Mutating a nanobody against a resolvase-type protein from Myxococcota

The surface covered by this nanobody consisted of an exposed beta strand and the helices on either side of it, offering backbone hydrogen bonds and hydrophobic patches bordered by charged side chains. The target was a resolvase/invertase-type recombinase catalytic domain-containing protein from Myxococcota, possibly just one domain of it. All structures were predicted, and the binding outcomes were computed from them rather than measured.

Target sequence: MDPVWQRLWLRCQQHDWQSLAFIGSSKRDPDGVLEIAHGMARLASELGQELTVFDARNLGLKDMGRMLAQIQSITSRGKRCIVVLKLVTENATTVPMAQNVDAALLGVFIGETSVIAASRTVDEVGRPKFLGSVVLNASLAK

Starting nanobody: EVQLVESGGGLVQAGGSLRLSCVASGIIIGINSMAWYRQPPGNERDWVATIKDSKTEYADSVKGRFTVSRDNAKNTLYLQMNSLEPEDTATYYCWDKNLEIWGQGTLVTVSS

Predicted starting complex, target first:
């Protein structure tokens, strides 16, 4: 069975970005998006590319500036990173974080992700930021 | 906020063992190039060991005695230190090469 991060990385790496927000949430698999991002970083490393994964799911607004500076330190050296975020209905910090990185992906968990929450996330972050969305099954996301 | 926090330092007799831990938050370190450094009292910070993927490298002074490893489930880097000698006395720092960030350090004192 193909790991979802393998297909996702192959699709994403062909786009021109250095920082990528991966936005999604699952109650049944709370770490699912983070584990996918880690899998993408493992695959990138096997292909000779460095990909750093930030966990910003519980980032507060007061700490956002510090993490953005750390993201900038990565990208200013020509390296890539993924920033894992929750839907905007779960953490308001997602909007400014996603707007301050190069691109975004939306993770949609079958039977869990509210259409309203997903739509608000895309609208508030800005549709042009999004490379696309990925449909996930919580039991298969790993 | 990204942080690296070392622990496990303390006072140990020569010939003894210690295991240092470096717990990361805000960043996933399982794939990153990570290292241990140490700073003996009154001296410069010296490289000890590096881990990238499954490859490890060691300074000549610690080869065969120290082992670097990590636990991805706990997002933690380890340094197992065996056959400790007084010259191993230092503050030990965890370092993430990807982000170029240091932990605050943990003191190891090896007594005769």
């Amino acid at each position: 069975m193909d790991p979802v991060w393998q297909r996702l990385w192959l699709r994403c790496q062909q786009h021109d970005w250095q920082s990528l927000a991966f936005i999604g949430s699952s109650k049944r698999d709370p770490d699912g998006v983070l584990e996918i991002a880690h899998g993408m970083a493992r695959l990138a490393s096997e292909l000779g590319q460095e990909l750093t994964v930030f966990d910003a799911r519980n980032l507060g607004l007061k700490d956002m500036g510090r993490m953005l500076a750390q993201i900038q330190s990565i990208t200013s050296r020509g390296k890539r990173c993924i920033v894992v975020l929750k839907l905007v209905t779960e953490n308001a910090t997602t909007v400014p974080m996603a707007q301050n990185v190069d691109a975004a992906l939306l993770g949609v968990f079958i039977g869990e992700t509210s259409v309203i929450a997903a739509s608000r996330t895309v609208d508030e972050v800005g549709r042009p930021k999004f490379l696309g969305s990925v449909v996930l099954n919580a039991s298969l996301a790993k | 906020e990204v942080q690296l926090v070392e622990s496990g330092g303390g006072l140990v007799q020569a010939g003894g063992s210690l295991r240092l831990s470096c717990v990361a938050s805000g960043i996933i370190i399982g794939i990153n190039s990570m290292a241990w450094y140490r700073q003996p009292p009154g001296n410069e910070r010296d490289w000890v060991a590096t881990i990238k993927d499954s490859k490890t490298e060691y300074a000549d002074s610690v080869k065969g005695r120290f082992t670097v490893s990590r636990d991805n489930a706990k997002n933690t880097l380890y340094l197992q230190m065996n056959s400790l000698e007084p010259e191993d006395t230092a503050t030990y720092y965890c370092w993430d090469k990807n982000l170029e960030i240091w932990g605050q350090g943990t003191l190891v004192t090896v007594s005769s």

In the starting model, the binder's CDR1 ran along the strand, with G26 and I28 making backbone hydrogen bonds to target D55 and V53, while I31 rested on a helix. In CDR3, L99 lay against target F54, Q70 and I74, and N98 and E100 both engaged target R77. Each round made one mutation in the reference, meaning the best nanobody so far.

Round 1 tried G26K, and the modelled interface deteriorated sharply. Glycine had bonded to the backbone of target D55, whereas the lysine variant could not be placed reliably. Glycine can adopt backbone angles and fit spaces that other residues cannot, and this pairing may have depended on that.

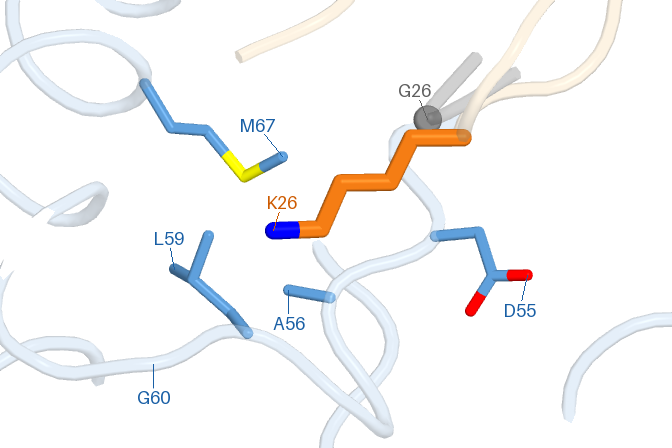
G26K overlaid on the reference pose, with the old residue in gray, the new one in orange and target D55, A56, L59, G60 and M67 in blue. Dashes in these pictures mark polar contacts in a single prediction; only those that persist from model to model count as bonds in the text.

In round 2, K97Y in CDR3 gave a large predicted loss. The lysine had only grazed target R77, yet tyrosine left no dependable binding mode. So marginal a contact did not explain the result, though an effect on the loop's shape was possible.

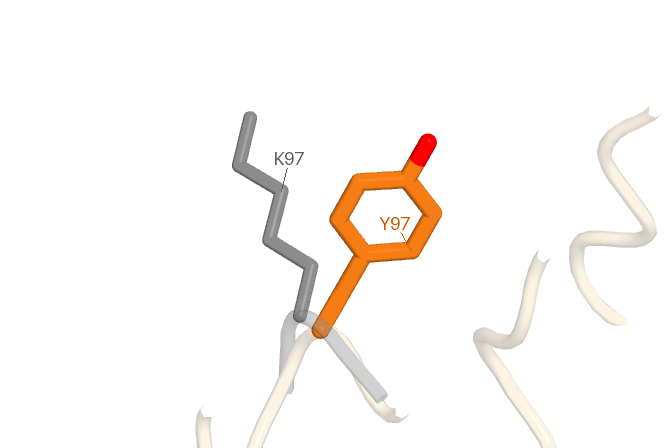
K97Y, with no target residue near enough to be drawn.

G30L, in round 3, was predicted to be very harmful. This CDR1 glycine had just brushed target H38, and with leucine the nanobody's placement became uncertain. The loop perhaps needed glycine's flexibility or small size beside the helix.

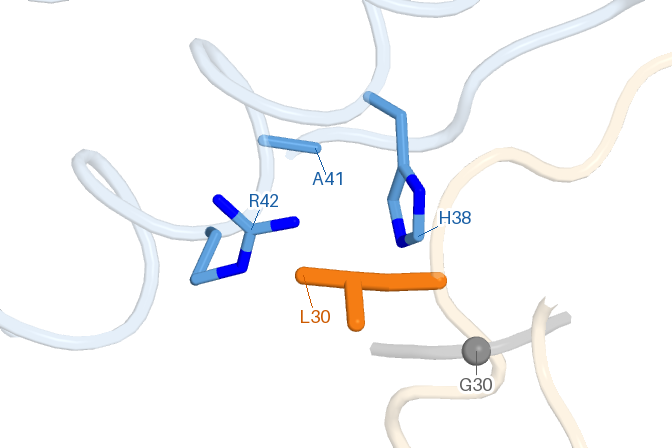
G30L overlaid on the reference pose, near target H38, A41 and R42.

Round 4 brought I28Q, which was expected to reduce affinity greatly. Glutamine kept the backbone bond to target V53 and the packing against L34 and V53, but target H38 lost contact with both this position and binder framework residue N72. A polar amide was probably a poor substitute for a branched hydrocarbon on this largely nonpolar patch.

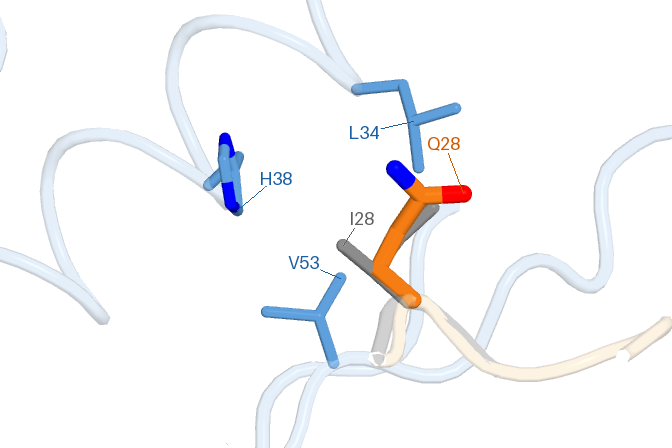
I28Q beside target L34, H38 and V53.

With I31V in round 5, the modelled interface improved. Valine, one carbon smaller, stayed against target A41 and R42 and gave up H38, while binder I27 moved its packing from target T52 to F54. The smaller side chain may have let CDR1 settle into a better hydrophobic fit. I31V was carried forward in the new reference.

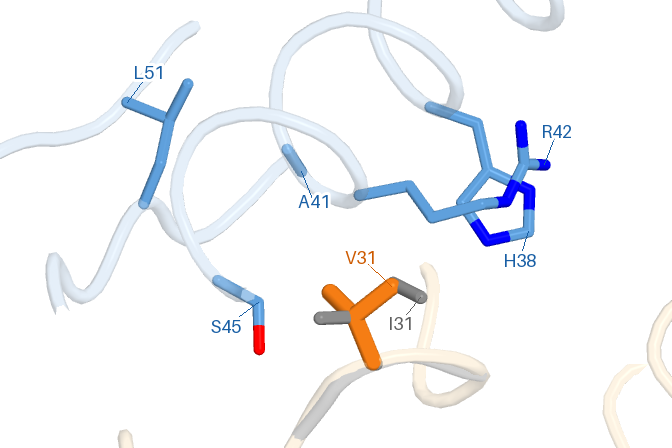
I31V among target H38, A41, R42, S45 and L51.

The same trim at another position, I28V in round 6, was predicted to be harmless but no real help. Valine preserved the packing against target L34, H38 and V53, along with the backbone bond. Taken with I28Q, this suggested that branched hydrophobic character mattered more than the extra carbon. The reference kept I28.

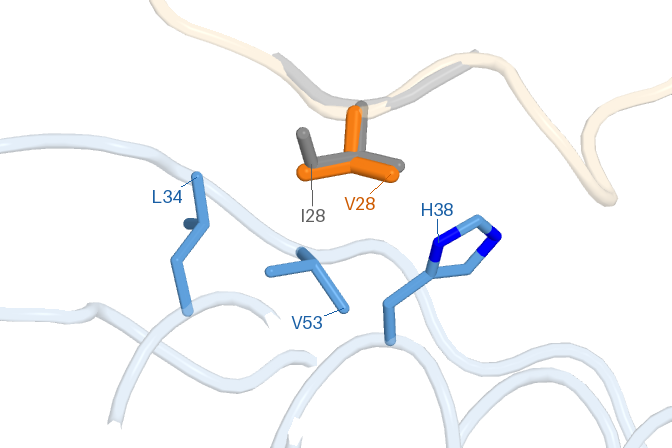
I28V beside target L34, H38 and V53.

Round 7 introduced L99Y, a large predicted loss. Leucine had nestled against target F54, Q70 and I74, where strand meets helix, and tyrosine yielded no convincing complex. Either the ring's bulk or the cost of burying its hydroxyl could have been responsible.

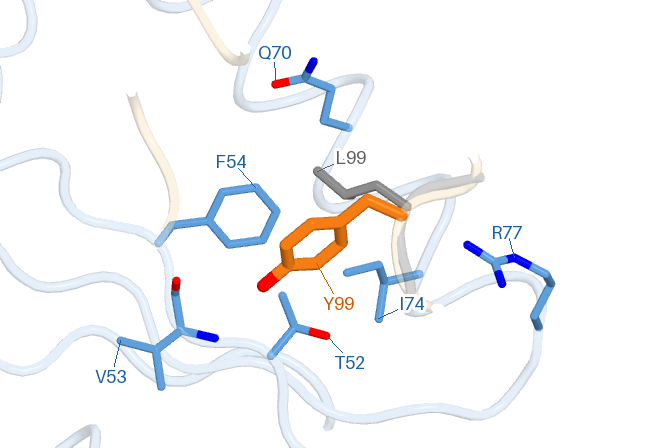
L99Y overlaid on the reference pose, near target F54, Q70, I74 and R77.

L99F followed in round 8, and the modelled interface again deteriorated badly. Leucine's fit against target F54, Q70 and I74 gave way to an uncertain placement. Because phenylalanine lacks the hydroxyl, the size and rigidity of the ring became the likelier problem.

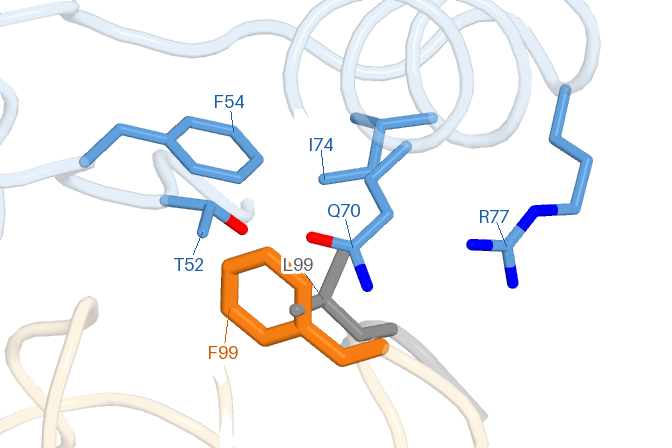
L99F among target T52, F54, Q70, I74 and R77.

In round 9, N98D was predicted to be strongly harmful. Asparagine had lain against target E50 and hydrogen-bonded to T52, with a backbone hydrogen bond to R77, but the aspartate variant had no trustworthy pose. Aspartate is nearly the same shape, so the likely costs were losing a hydrogen bond donor and placing a negative charge beside target E50.

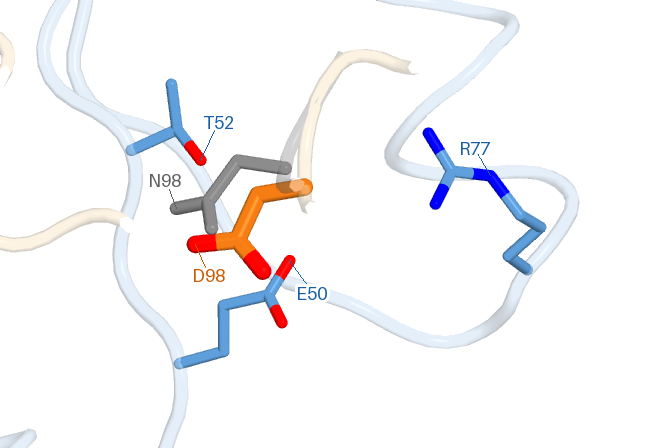
N98D overlaid on the reference pose, near target E50, T52 and R77.

Round 10 tested G30E, which was expected to reduce affinity substantially. Where glycine had hardly reached target H38, glutamate hydrogen-bonded to it, formed a salt bridge with R42 and leaned on both, while binder N72 lost its contact with H38. The attractive new contacts did not account for the outcome, and giving up glycine may have cost more than they returned.

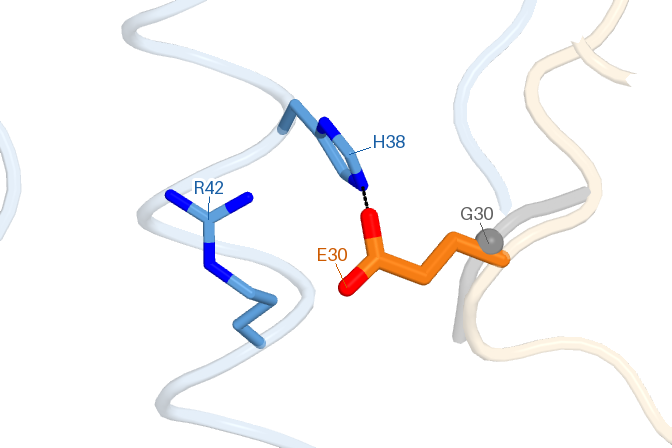
G30E beside target H38 and R42.

L99I, in round 11, left the modelled interface about as good as before. Isoleucine held on to target F54 and I74 but no longer reached Q70. The site apparently tolerated a differently branched aliphatic residue of the same size, and the reference stayed as it was.

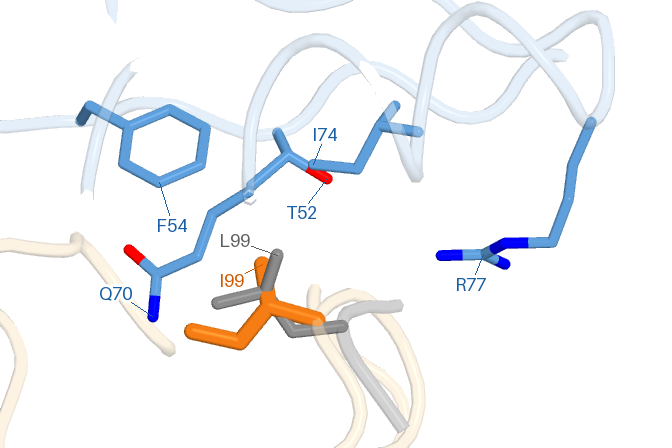
L99I among target T52, F54, Q70, I74 and R77.

Round 12 made E100W, and the predicted loss was severe. Glutamate had rested against target R77 and formed a salt bridge with it, while the tryptophan variant found no reliable placement. Tryptophan can stack on arginine, but here that seemingly could not replace a smaller, negatively charged partner.

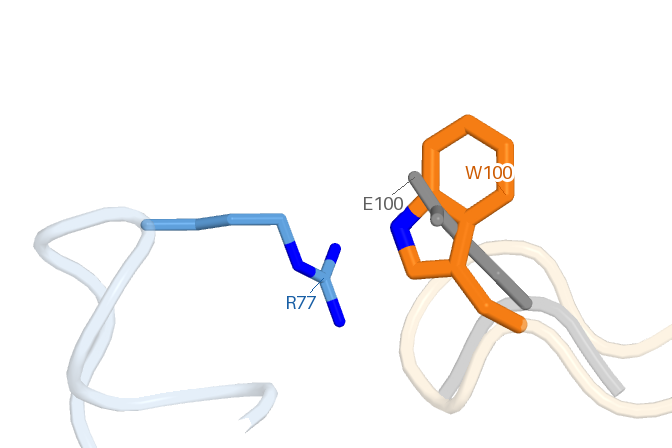
E100W overlaid on the reference pose, near target R77.

In round 13, L99V was expected to enhance affinity. Valine retained contact with target Q70 but lost F54 and I74, so the contacts alone did not explain the gain. One reading of the whole series was that space was tight: rings were too large, leucine and isoleucine fitted, and valine let CDR3 sit more comfortably. The reference now carried I31V/L99V.

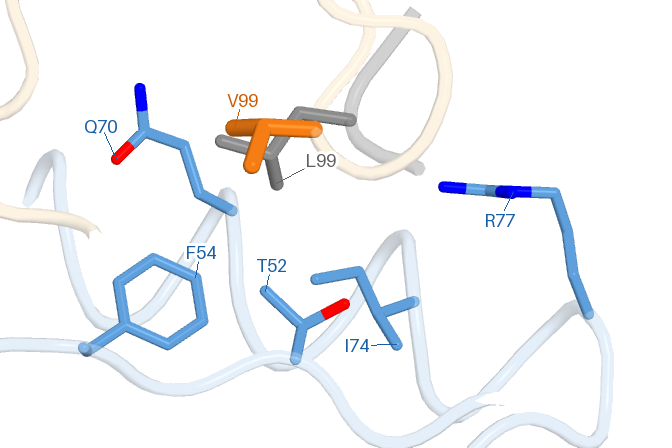
L99V among target T52, F54, Q70, I74 and R77.

G26V came in round 14 and was predicted to be very harmful. The pose in which glycine paired with the backbone of target D55 was no longer predicted with confidence. A long charged residue and a short hydrophobic one had now fared alike, pointing to a need for glycine itself.

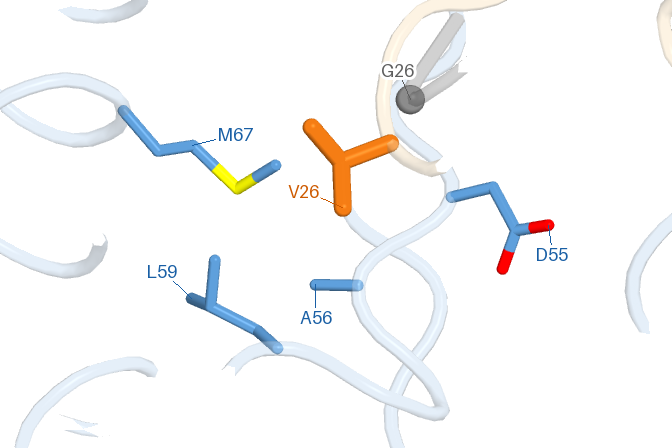
G26V near target D55, A56, L59 and M67.

With E100Q in round 15, the modelled interface deteriorated markedly. In this reference, glutamate still lay against target R77, although the salt bridge was no longer evident. Glutamine is almost the same size yet gave no credible complex, suggesting that the negative charge mattered even without a close ion pair.

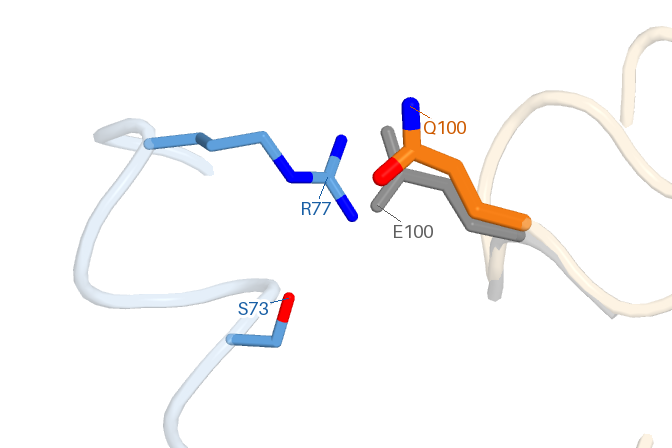
E100Q beside target S73 and R77.

Round 16 tried G30R, a heavy predicted loss. In place of glycine's faint touch, arginine pressed against target H38 and formed a salt bridge with E35, but the nanobody shifted, and its I28 and N72 both lost contact with H38. Hydrophobic, acidic and basic replacements had all done poorly, so the trouble was probably having a sizeable side chain here at all.

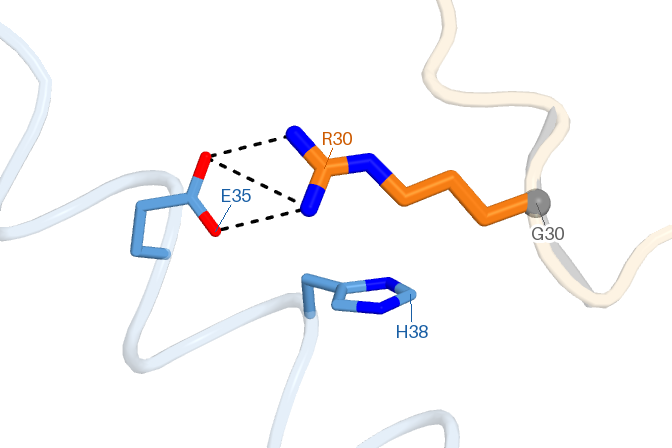
G30R beside target E35 and H38.

N98Y, in round 17, was expected to reduce affinity drastically. Asparagine's network with target E50, T52 and R77 gave way to an unresolved binding mode. Together with N98D, this implied that the site suited a small, neutral amide.

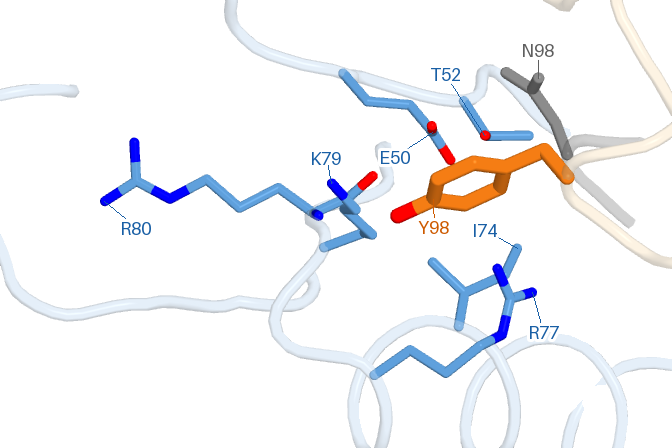
N98Y among target E50, T52, I74, R77, K79 and R80.

The best design overall was I31V/L99V, with a confidently modelled interface and a large predicted gain over the starting nanobody.

Final nanobody: EVQLVESGGGLVQAGGSLRLSCVASGIIIGVNSMAWYRQPPGNERDWVATIKDSKTEYADSVKGRFTVSRDNAKNTLYLQMNSLEPEDTATYYCWDKNVEIWGQGTLVTVSS

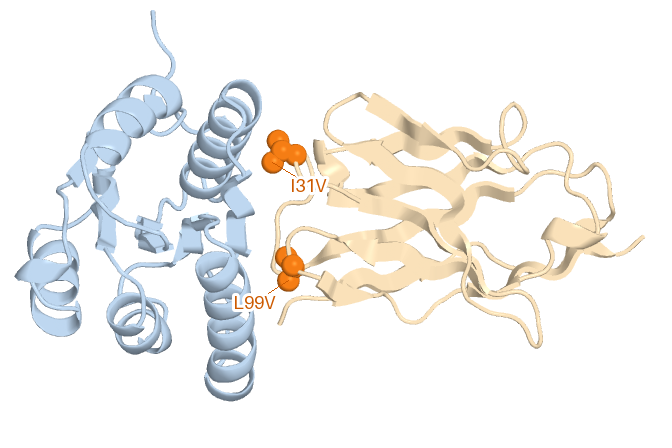
The final complex, with the target in pale blue, the binder in pale orange and the I31V/L99V side chains as orange spheres.

Against this target, the predictions favored a binder whose CDR1 paired with the exposed strand through the backbone at positions 26 and 28, with glycine kept at 26 and 30. They favored compact aliphatic side chains for packing: isoleucine or valine at 28 against target L34, H38 and V53, valine at 31 against target A41 and R42, and valine at 99 beside target Q70. On the polar side, they preferred asparagine at 98 for target T52 and glutamate at 100 for target R77, with the binder's K97 left in place.

The changes to avoid, according to the models, were aromatic rings anywhere from binder position 97 to 100, a polar residue at 28, a negative charge at 98 and removal of the charge at 100. New salt bridges from position 30 did not make up for replacing its glycine, and both predicted gains came from slightly shrinking a hydrophobic residue already in the interface.